Ribosome-binding factor A, here from Gammaproteobacteria, helps the small ribosomal subunit mature. The site was a largely helical surface mixing charged and hydrophobic side chains, with loops alongside.

Target sequence: MPREFTRSDRVSDAIQRLLGQLIPQEIRDPRVGMVNINGVTVTRDMAYAKVYVTFVGMQDEQASLDAAAVLNKASGFLRTFLAKELSMRTVPKLQFIYDKSAIRGQELSFLIDRAIAEDREHHQDEDDLESGDDEAGNK

Starting nanobody: EVQLVESGGGLVQPGGSLTLSCAASGFTFSSYHMAWYRQAPGKKRELVAYISINGLLSYMKSVKGRFTISRDNAKNSVYLQMNSLRAEDTAVYYCAADNFARDEFYWGQGTLVTVSS

Folding the sequences together gives this model.
């Protein structure tokens, strides 16, 4: 059975696709570099879009936070492009959030490797409840 | 009445090509973003290719470079050129139309593409 898509789901998906193309074209600040858009969640009232990002090849958390801050300073500029491209009078306010869950996965893998070398610990499945990331994003 | 009618599906060998067409009626075509989705047996329907009202293109990773979406607003039609087809491309392909301002989203009936030796 085909699944119906809500307006917020379709807008979230469109924002994710468009930002993936717009940011490389429009944001030339070298601090940003290449950006992965990991996900977008839009509130039901269409007021906010949380845009979860990581930065290609950037391991330093502070550098990633600084890059996200550059994107947040450009959010009004990016909204103008999104409004035109989506043919909407008002698009959600963009909040760029550094997606620490990707970095936590790397840190956890490093800790598991070290723990296996020193003592045995249970390995962590990505589906474990306690090791899950506390991201607010939804599908 | 809104209609999206896909055509061009069929049986093709790996490495082959097909062109899917979708004829639209019942709405102002140029005001709608257009897309192709596909659904393989036992899988969820997934976005394959997208073309905005302004011609901005987006593709799923596994088809980028092999598939090309295009639209012809004069003919109220959207197309999917599929090259270098693989067995994993086997699915029912659906045309979709989306207008965010009006909150309108429509599906076609689908056309079957089978890629098999």
């Amino acid at each position: 059975m085909p699944r119906e898509f809500t307006r917020s789901d379709r807008v979230s998906d469109a924002i994710q696709r468009l930002l993936g193309q717009l940011i490389p074209q429009e944001i030339r600040d070298p601090r940003v570099g290449m950006v992965n858009i990991n996900g977008v969640t839009v509130t039901r009232d269409m007021a906010y879009a949380k845009v979860y990002v990581t930065f290609v090849g950037m391991q330093d958390e502070q550098a990633s936070l600084d890059a996200a801050a550059v994107l947040n300073k450009a959010s009004g500029f990016l909204r103008t492009f999104l409004a035109k491209e989506l043919s909407m009078r008002t698009v959600p306010k963009l909040q760029f959030i550094y997606d620490k869950s990707a970095i936590r996965g790397q840190e956890l893998s490093f800790l598991i490797d070290r723990a296996i070398a020193e003592d045995r610990e249970h390995h962590q499945d990505e589906d474990d409840l306690e090791s899950g990331d506390d991201e607010a994003g939804n599908k | 009445e809104v209609q999206l009618v896909e055509s061009g599906g069929g049986l093709v060998q790996p490495g082959g090509s097909l062109t899917l067409s979708c004829a639209a009626s019942g709405f102002t075509f140029s005001s709608y973003h257009m897309a192709w989705y596909r659904q393989a047996p036992g899988k969820k329907r997934e976005l394959v290719a997208y073309i905005s009202i302004n011609g901005l293109l987006s593709y799923m990773k596994s088809v980028k470079g092999r598939f090309t979406i295009s639209r012809d607003n004069a003919k109220n039609s959207v197309y999917l050129q599929m090259n270098s087809l693989r067995a994993e491309d086997t699915a029912v392909y659906y045309c979709a139309a989306d207008n965010f301002a009006r909150d309108e989203f429509y599906w076609g009936q689908g056309t079957l593409v089978t890629v098999s030796s």

All structures, gains, losses and ties here were computed estimates, not measurements. Numbering is sequential along each chain, without an antibody scheme, and every swap was in the binder.

Round 1 combined H33F and S52R. H33 in CDR1 lay against target L86, and S52 in CDR2 hydrogen-bonded to target E85. The pair was predicted to fall far behind the starting design. No reliable pose emerged, perhaps because larger side chains crowded this edge.

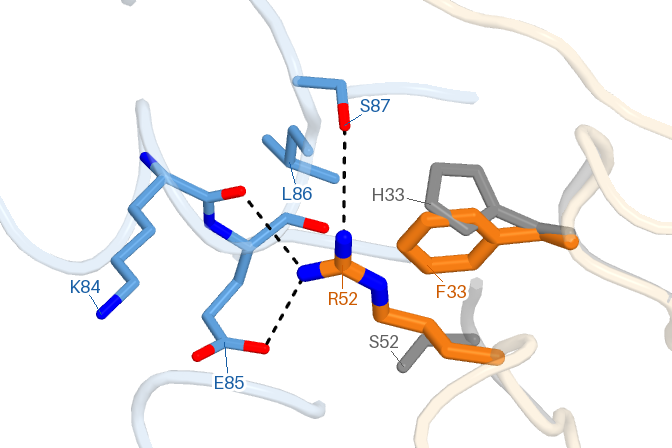
S52R and H33F by target K84 to S87, with old side chains gray, new ones orange and target residues blue. The close-ups each come from a single predicted structure, whose polar contacts are dashed; some don't hold up in repeat predictions, and the text doesn't count them.

Round 2 paired S52D with D103Y in CDR3, where D103 touched target R7 and salt-bridged target R10. The modelled grip was far looser, with no dependable pose. Repulsion from target E85 or loss of the bridge could have contributed.

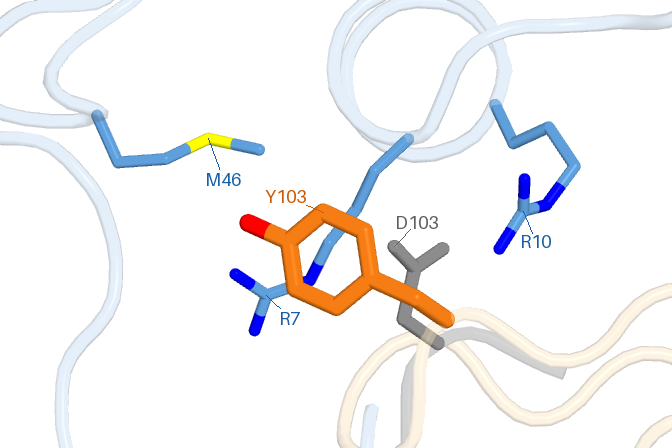
D103Y overlaid on the earlier pose, near target R7, R10 and M46.

Round 3 tried D103P with L56V in CDR2, where L56 rested on target L18, Q21 and E85. The swaps greatly weakened predicted binding and left the placement uncertain. Valine may have been too short, or proline may have distorted CDR3.

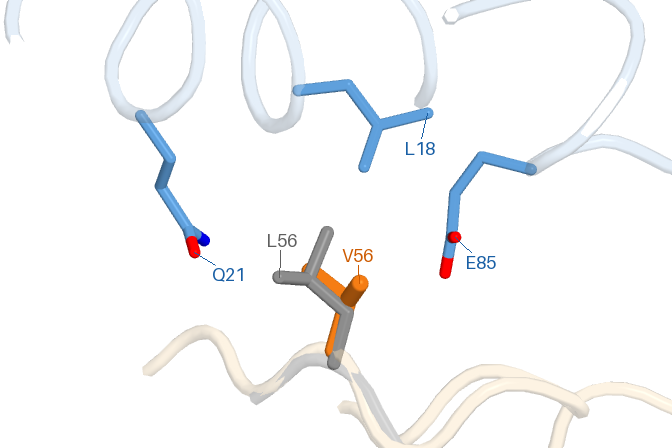
L56V overlaid on the earlier pose, near target L18, Q21 and E85.

Round 4 joined S52K to F100M. F100 in CDR3 nestled among target R10, V11, A14, L86 and M88. Engagement was expected to be badly impaired. No clear pose formed; possibly flexible methionine could not replace the ring.

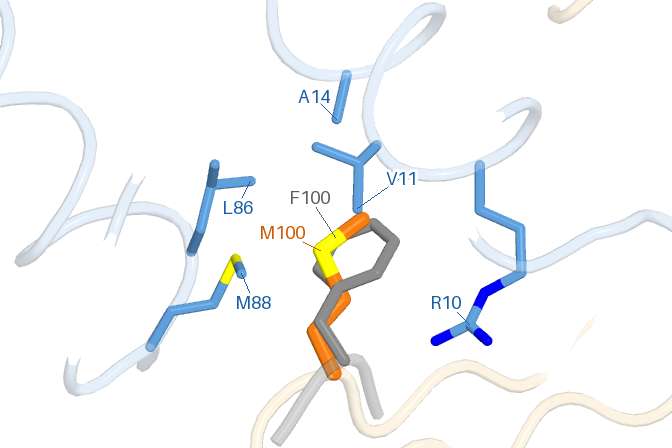
F100M among target R10, V11, A14, L86 and M88.

Round 5 made S58G and D103W, replacing a CDR2 serine against target R17 and the aspartate bridging target R10. The computed verdict was a gain, and this became the running best. W103 spread over target R7, V11, M46 and M88, while G58 only grazed target R17 and L18. The pose shifted: framework Y37 and R45 reached target F5 and framework L47 reached target D13, while CDR2 lost contacts with target R17 and Q21. Added hydrophobic burial, room left by glycine, or both may have helped.

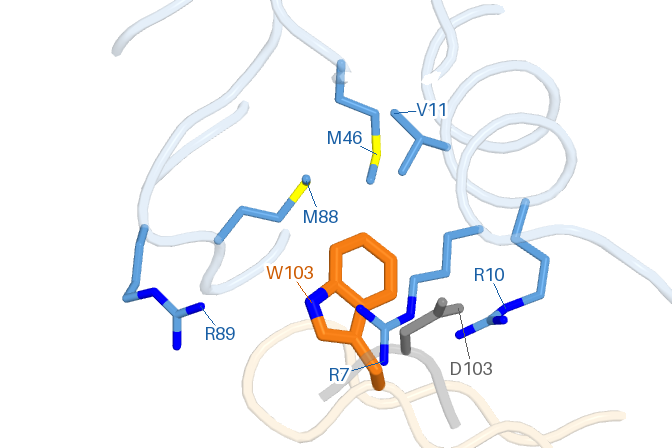
D103W beside target R7, R10, V11, M46 and M88.

Round 6 tested N54S and F100Y on that design. N54 in CDR2 skimmed target K84 and E85, and F100 still occupied its largely hydrophobic patch. Predicted binding dropped sharply, without a trustworthy pose. The patch may have had no place for a hydroxyl.

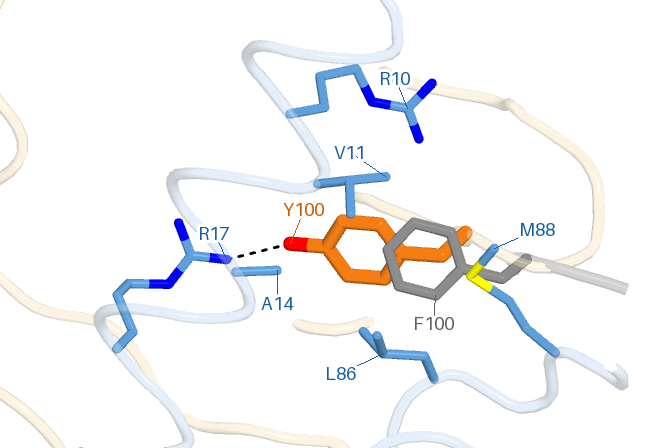
F100Y near target V11, A14, L86 and M88.

Round 7 combined L56I, at a leucine touching target L18 and E85, with W103D, at the tryptophan covering target V11, M46 and M88. The variant was predicted to trail the running best. D103 salt-bridged target R7 and R10, and I56 kept only target E85. Lost hydrophobic contact at either position could have been responsible.

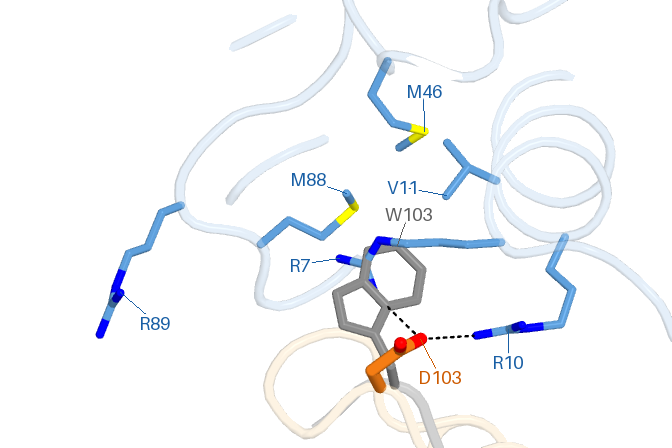
W103D beside target R7, R10, V11, M46 and M88.

Round 8 made D98E and F100W in CDR3. D98 salt-bridged target R10, which F100 also touched. The computed grip was much looser, and the pose was unresolved. Both side chains grew, suggesting limited room.

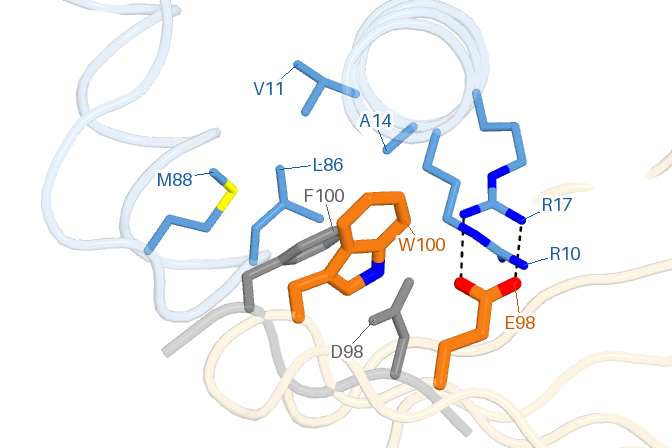
F100W and D98E near target R10, V11, A14, L86 and M88.

Round 9 paired L56Y, by target L18 and E85, with F105E, replacing a CDR3 ring against target F5 and R10. This severely weakened modelled binding. With no firm pose, either crowding at 56 or lost aromatic packing at 105 was plausible.

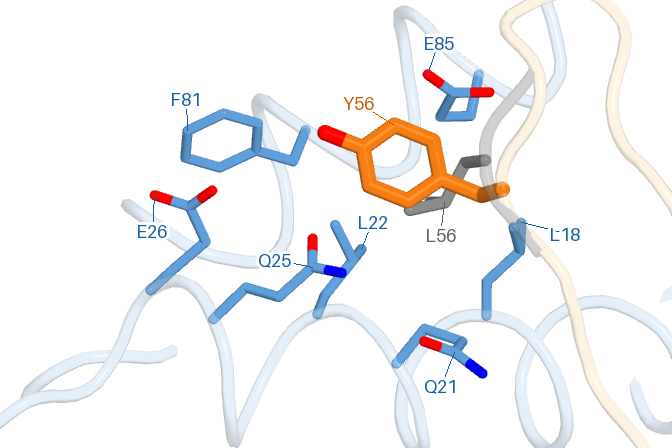
L56Y near target L18, Q21, F81 and E85.

Round 10 tried Y50A and I53S in CDR2. Y50 now covered target A14, L18 and L86, while I53 brushed target E85 and S87. Engagement was predicted to suffer heavily, and no convincing pose remained. Removing the ring probably left a gap.

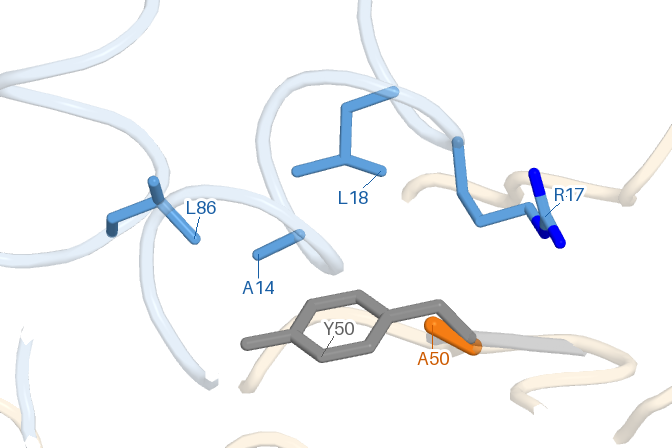
Y50A overlaid on the earlier pose, near target A14, R17, L18 and L86.

Round 11 made I53L, at the fringe by target E85 and S87, and F105Y, against target F5 and R10. The computed verdict was a large loss. L53 kept its faint contacts, but Y105 lost target F5 and framework M60 lost target R17. The framework also gained contacts with target D13 and P2, so the size of the drop was poorly explained.

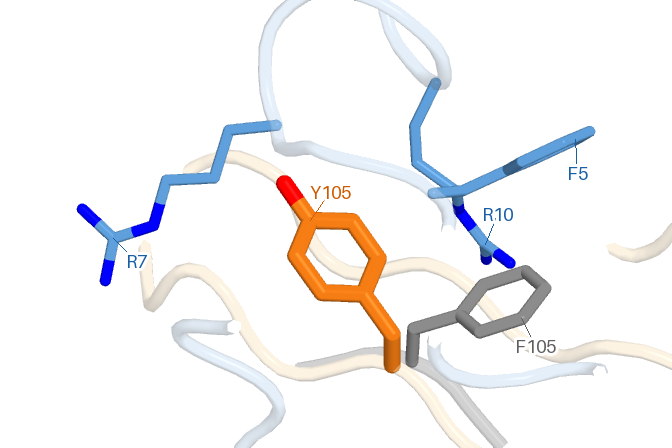
F105Y beside target F5, R7 and R10.

Round 12 combined Y50D and F100T, replacing two rings that shared target A14 and L86. Expected binding fell steeply, with no settled pose. Small polar residues probably could not cover that hydrophobic surface.

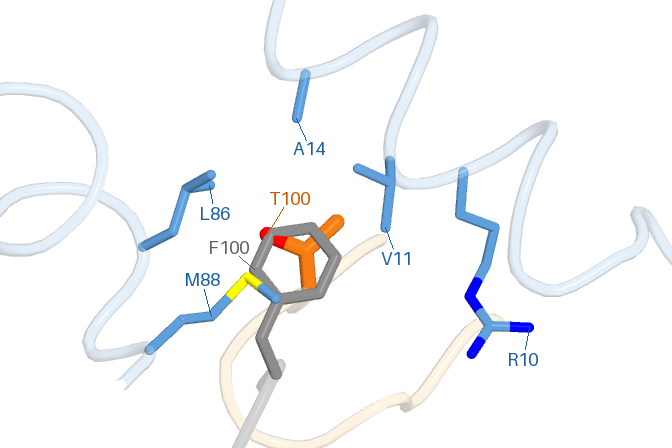
F100T among target R10, V11, A14, L86 and M88.

Round 13 tested N54R and R102T. N54 only skimmed target K84 and E85, and R102 in CDR3 had no lasting target contact. The pair was predicted to come out ahead, and it became the running best. R54 hydrogen-bonded to the backbone of target K84 and lay along target E85. Binder L56 regained target Q21, and new backbone hydrogen bonds joined it to target E85 and binder W103 to target R10. Arginine's reach and charge plausibly suited this edge, though R102T may have helped indirectly.

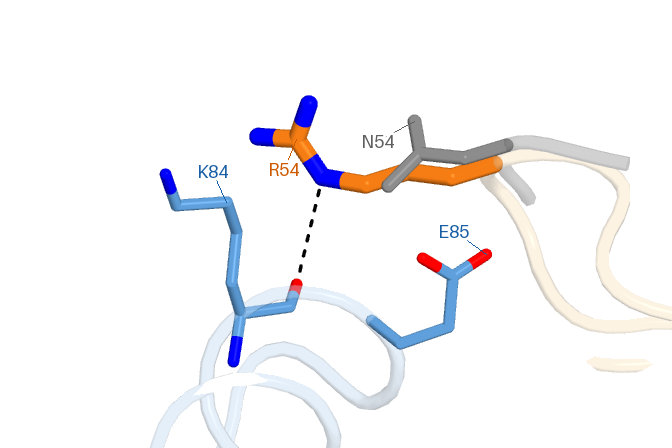
N54R beside target K84 and E85.

Round 14 applied Y50L and F105K to the new design. Y50 sat on target A14, L18 and L86, and F105 on target F5 and R10. The predicted grip loosened greatly, leaving no credible pose. Leucine may have underfilled its space, or lysine may have repelled target R10.

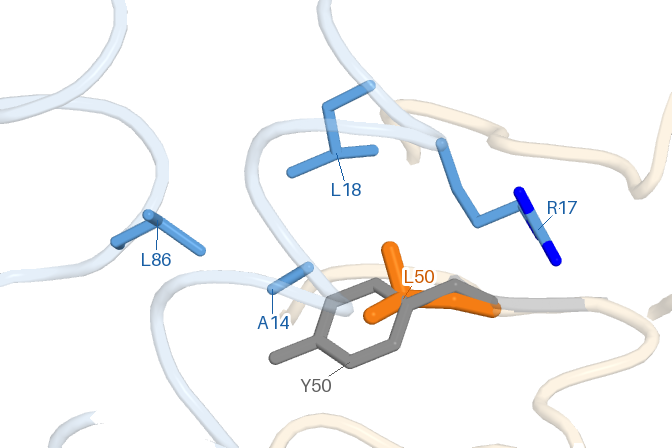
Y50L overlaid on the earlier pose, near target A14, R17, L18 and L86.

Round 15 paired I53L with G58K; the old residues lightly touched target E85 and S87, and target R17 and L18, respectively. The swaps weakened computed binding by a wide margin. K58 met target R17, but binder L47 lost target D13 and its hydrogen bond to target R17, and binder Y50 lost target A14. Lysine may have propped the surfaces apart.

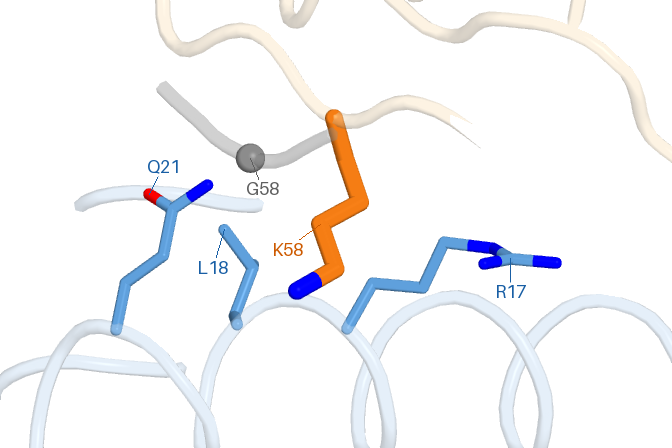
G58K near target R17, L18 and Q21.

Round 16 made W103D and F105Y. W103 lay across target R7, V11, M46 and M88, and F105 against target F5 and R10. Engagement was expected to be roughly preserved, and the running best stayed. D103 bridged target R7 and R10, Y105 kept both contacts, and binder F100 gained target R7 but lost target A14. Salt bridges may have offset the lost burial. This cast some suspicion on L56I and I53L in rounds 7 and 11, although the backgrounds differed.

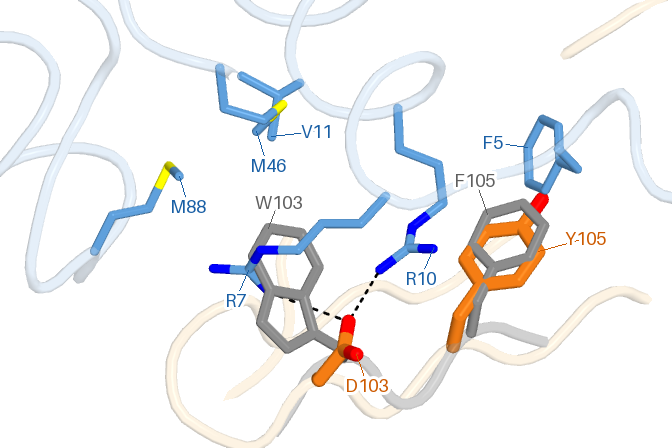
W103D and F105Y near target F5, R7, R10, V11, M46 and M88.

Round 17 tried H33N and G58Y. H33 touched target L86 and hydrogen-bonded to its backbone, while G58 grazed target R17 and L18. The modelled verdict was a heavy loss. N33 kept the contact without the bond, Y58 met target R17 and Q21, and binder L47 and Y50 lost the same contacts as in round 15. Bulk at 58 was again a likely cause.

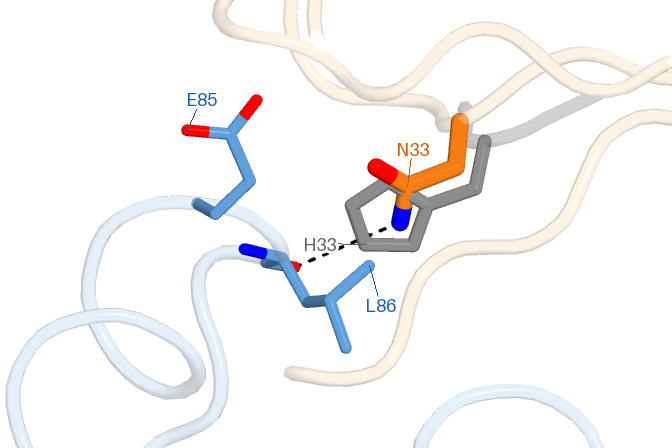
H33N beside target E85 and L86.

Round 18 combined L56N, at the leucine on target L18, Q21 and E85, with G58R, at the glycine by target R17. Predicted binding went far down. The pose moved, N56 hardly reached its neighbours, and R58 lay against target R17. The same losses recurred at binder L47 and Y50, reinforcing the inference that position 58 needed to stay small.

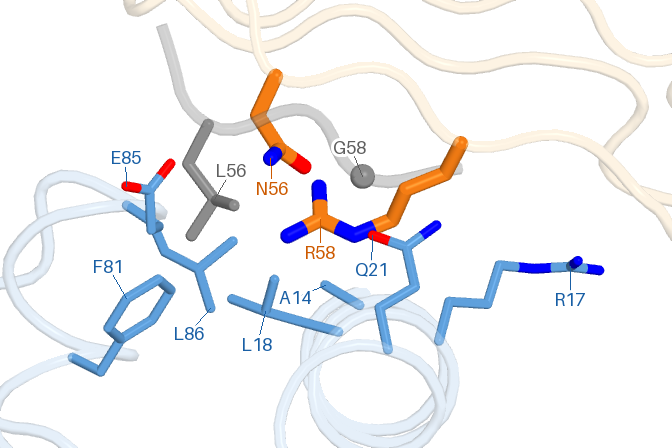
L56N and G58R near target A14, R17, L18, Q21 and E85.

The best design came from round 13. It carried N54R, S58G, R102T and D103W, had a confidently modelled interface, and was predicted to bind far better than the start.

Final sequence: EVQLVESGGGLVQPGGSLTLSCAASGFTFSSYHMAWYRQAPGKKRELVAYISIRGLLGYMKSVKGRFTISRDNAKNSVYLQMNSLRAEDTAVYYCAADNFATWEFYWGQGTLVTVSS

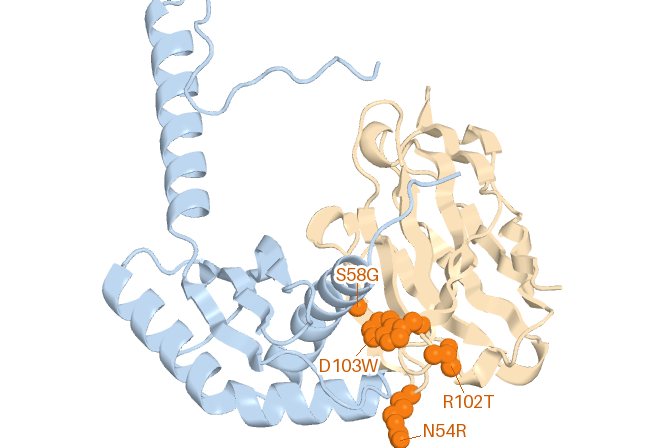
The final complex, with the target pale blue, the binder pale orange and side chains changed from the start as orange spheres.

The predictions favored an aromatic core in the binder: Y50 and F100 over the hydrophobic surface around target A14 and L86, and F105 against target F5 and R10, with binder D98 bridging that arginine. At the edge formed by target K84 to L86, they favored hydrogen bonds from binder H33, S52 and R54, with leucine at 56 reaching target L18. Glycine suited binder position 58 and tryptophan suited 103, though aspartate at 103 with tyrosine at 105 came out level. Because swaps always came in pairs, each preference remained an inference. The predictions argued against replacing binder Y50 or F100, putting charge at 52 or 105, trading away L56 or I53, and adding bulk at 58.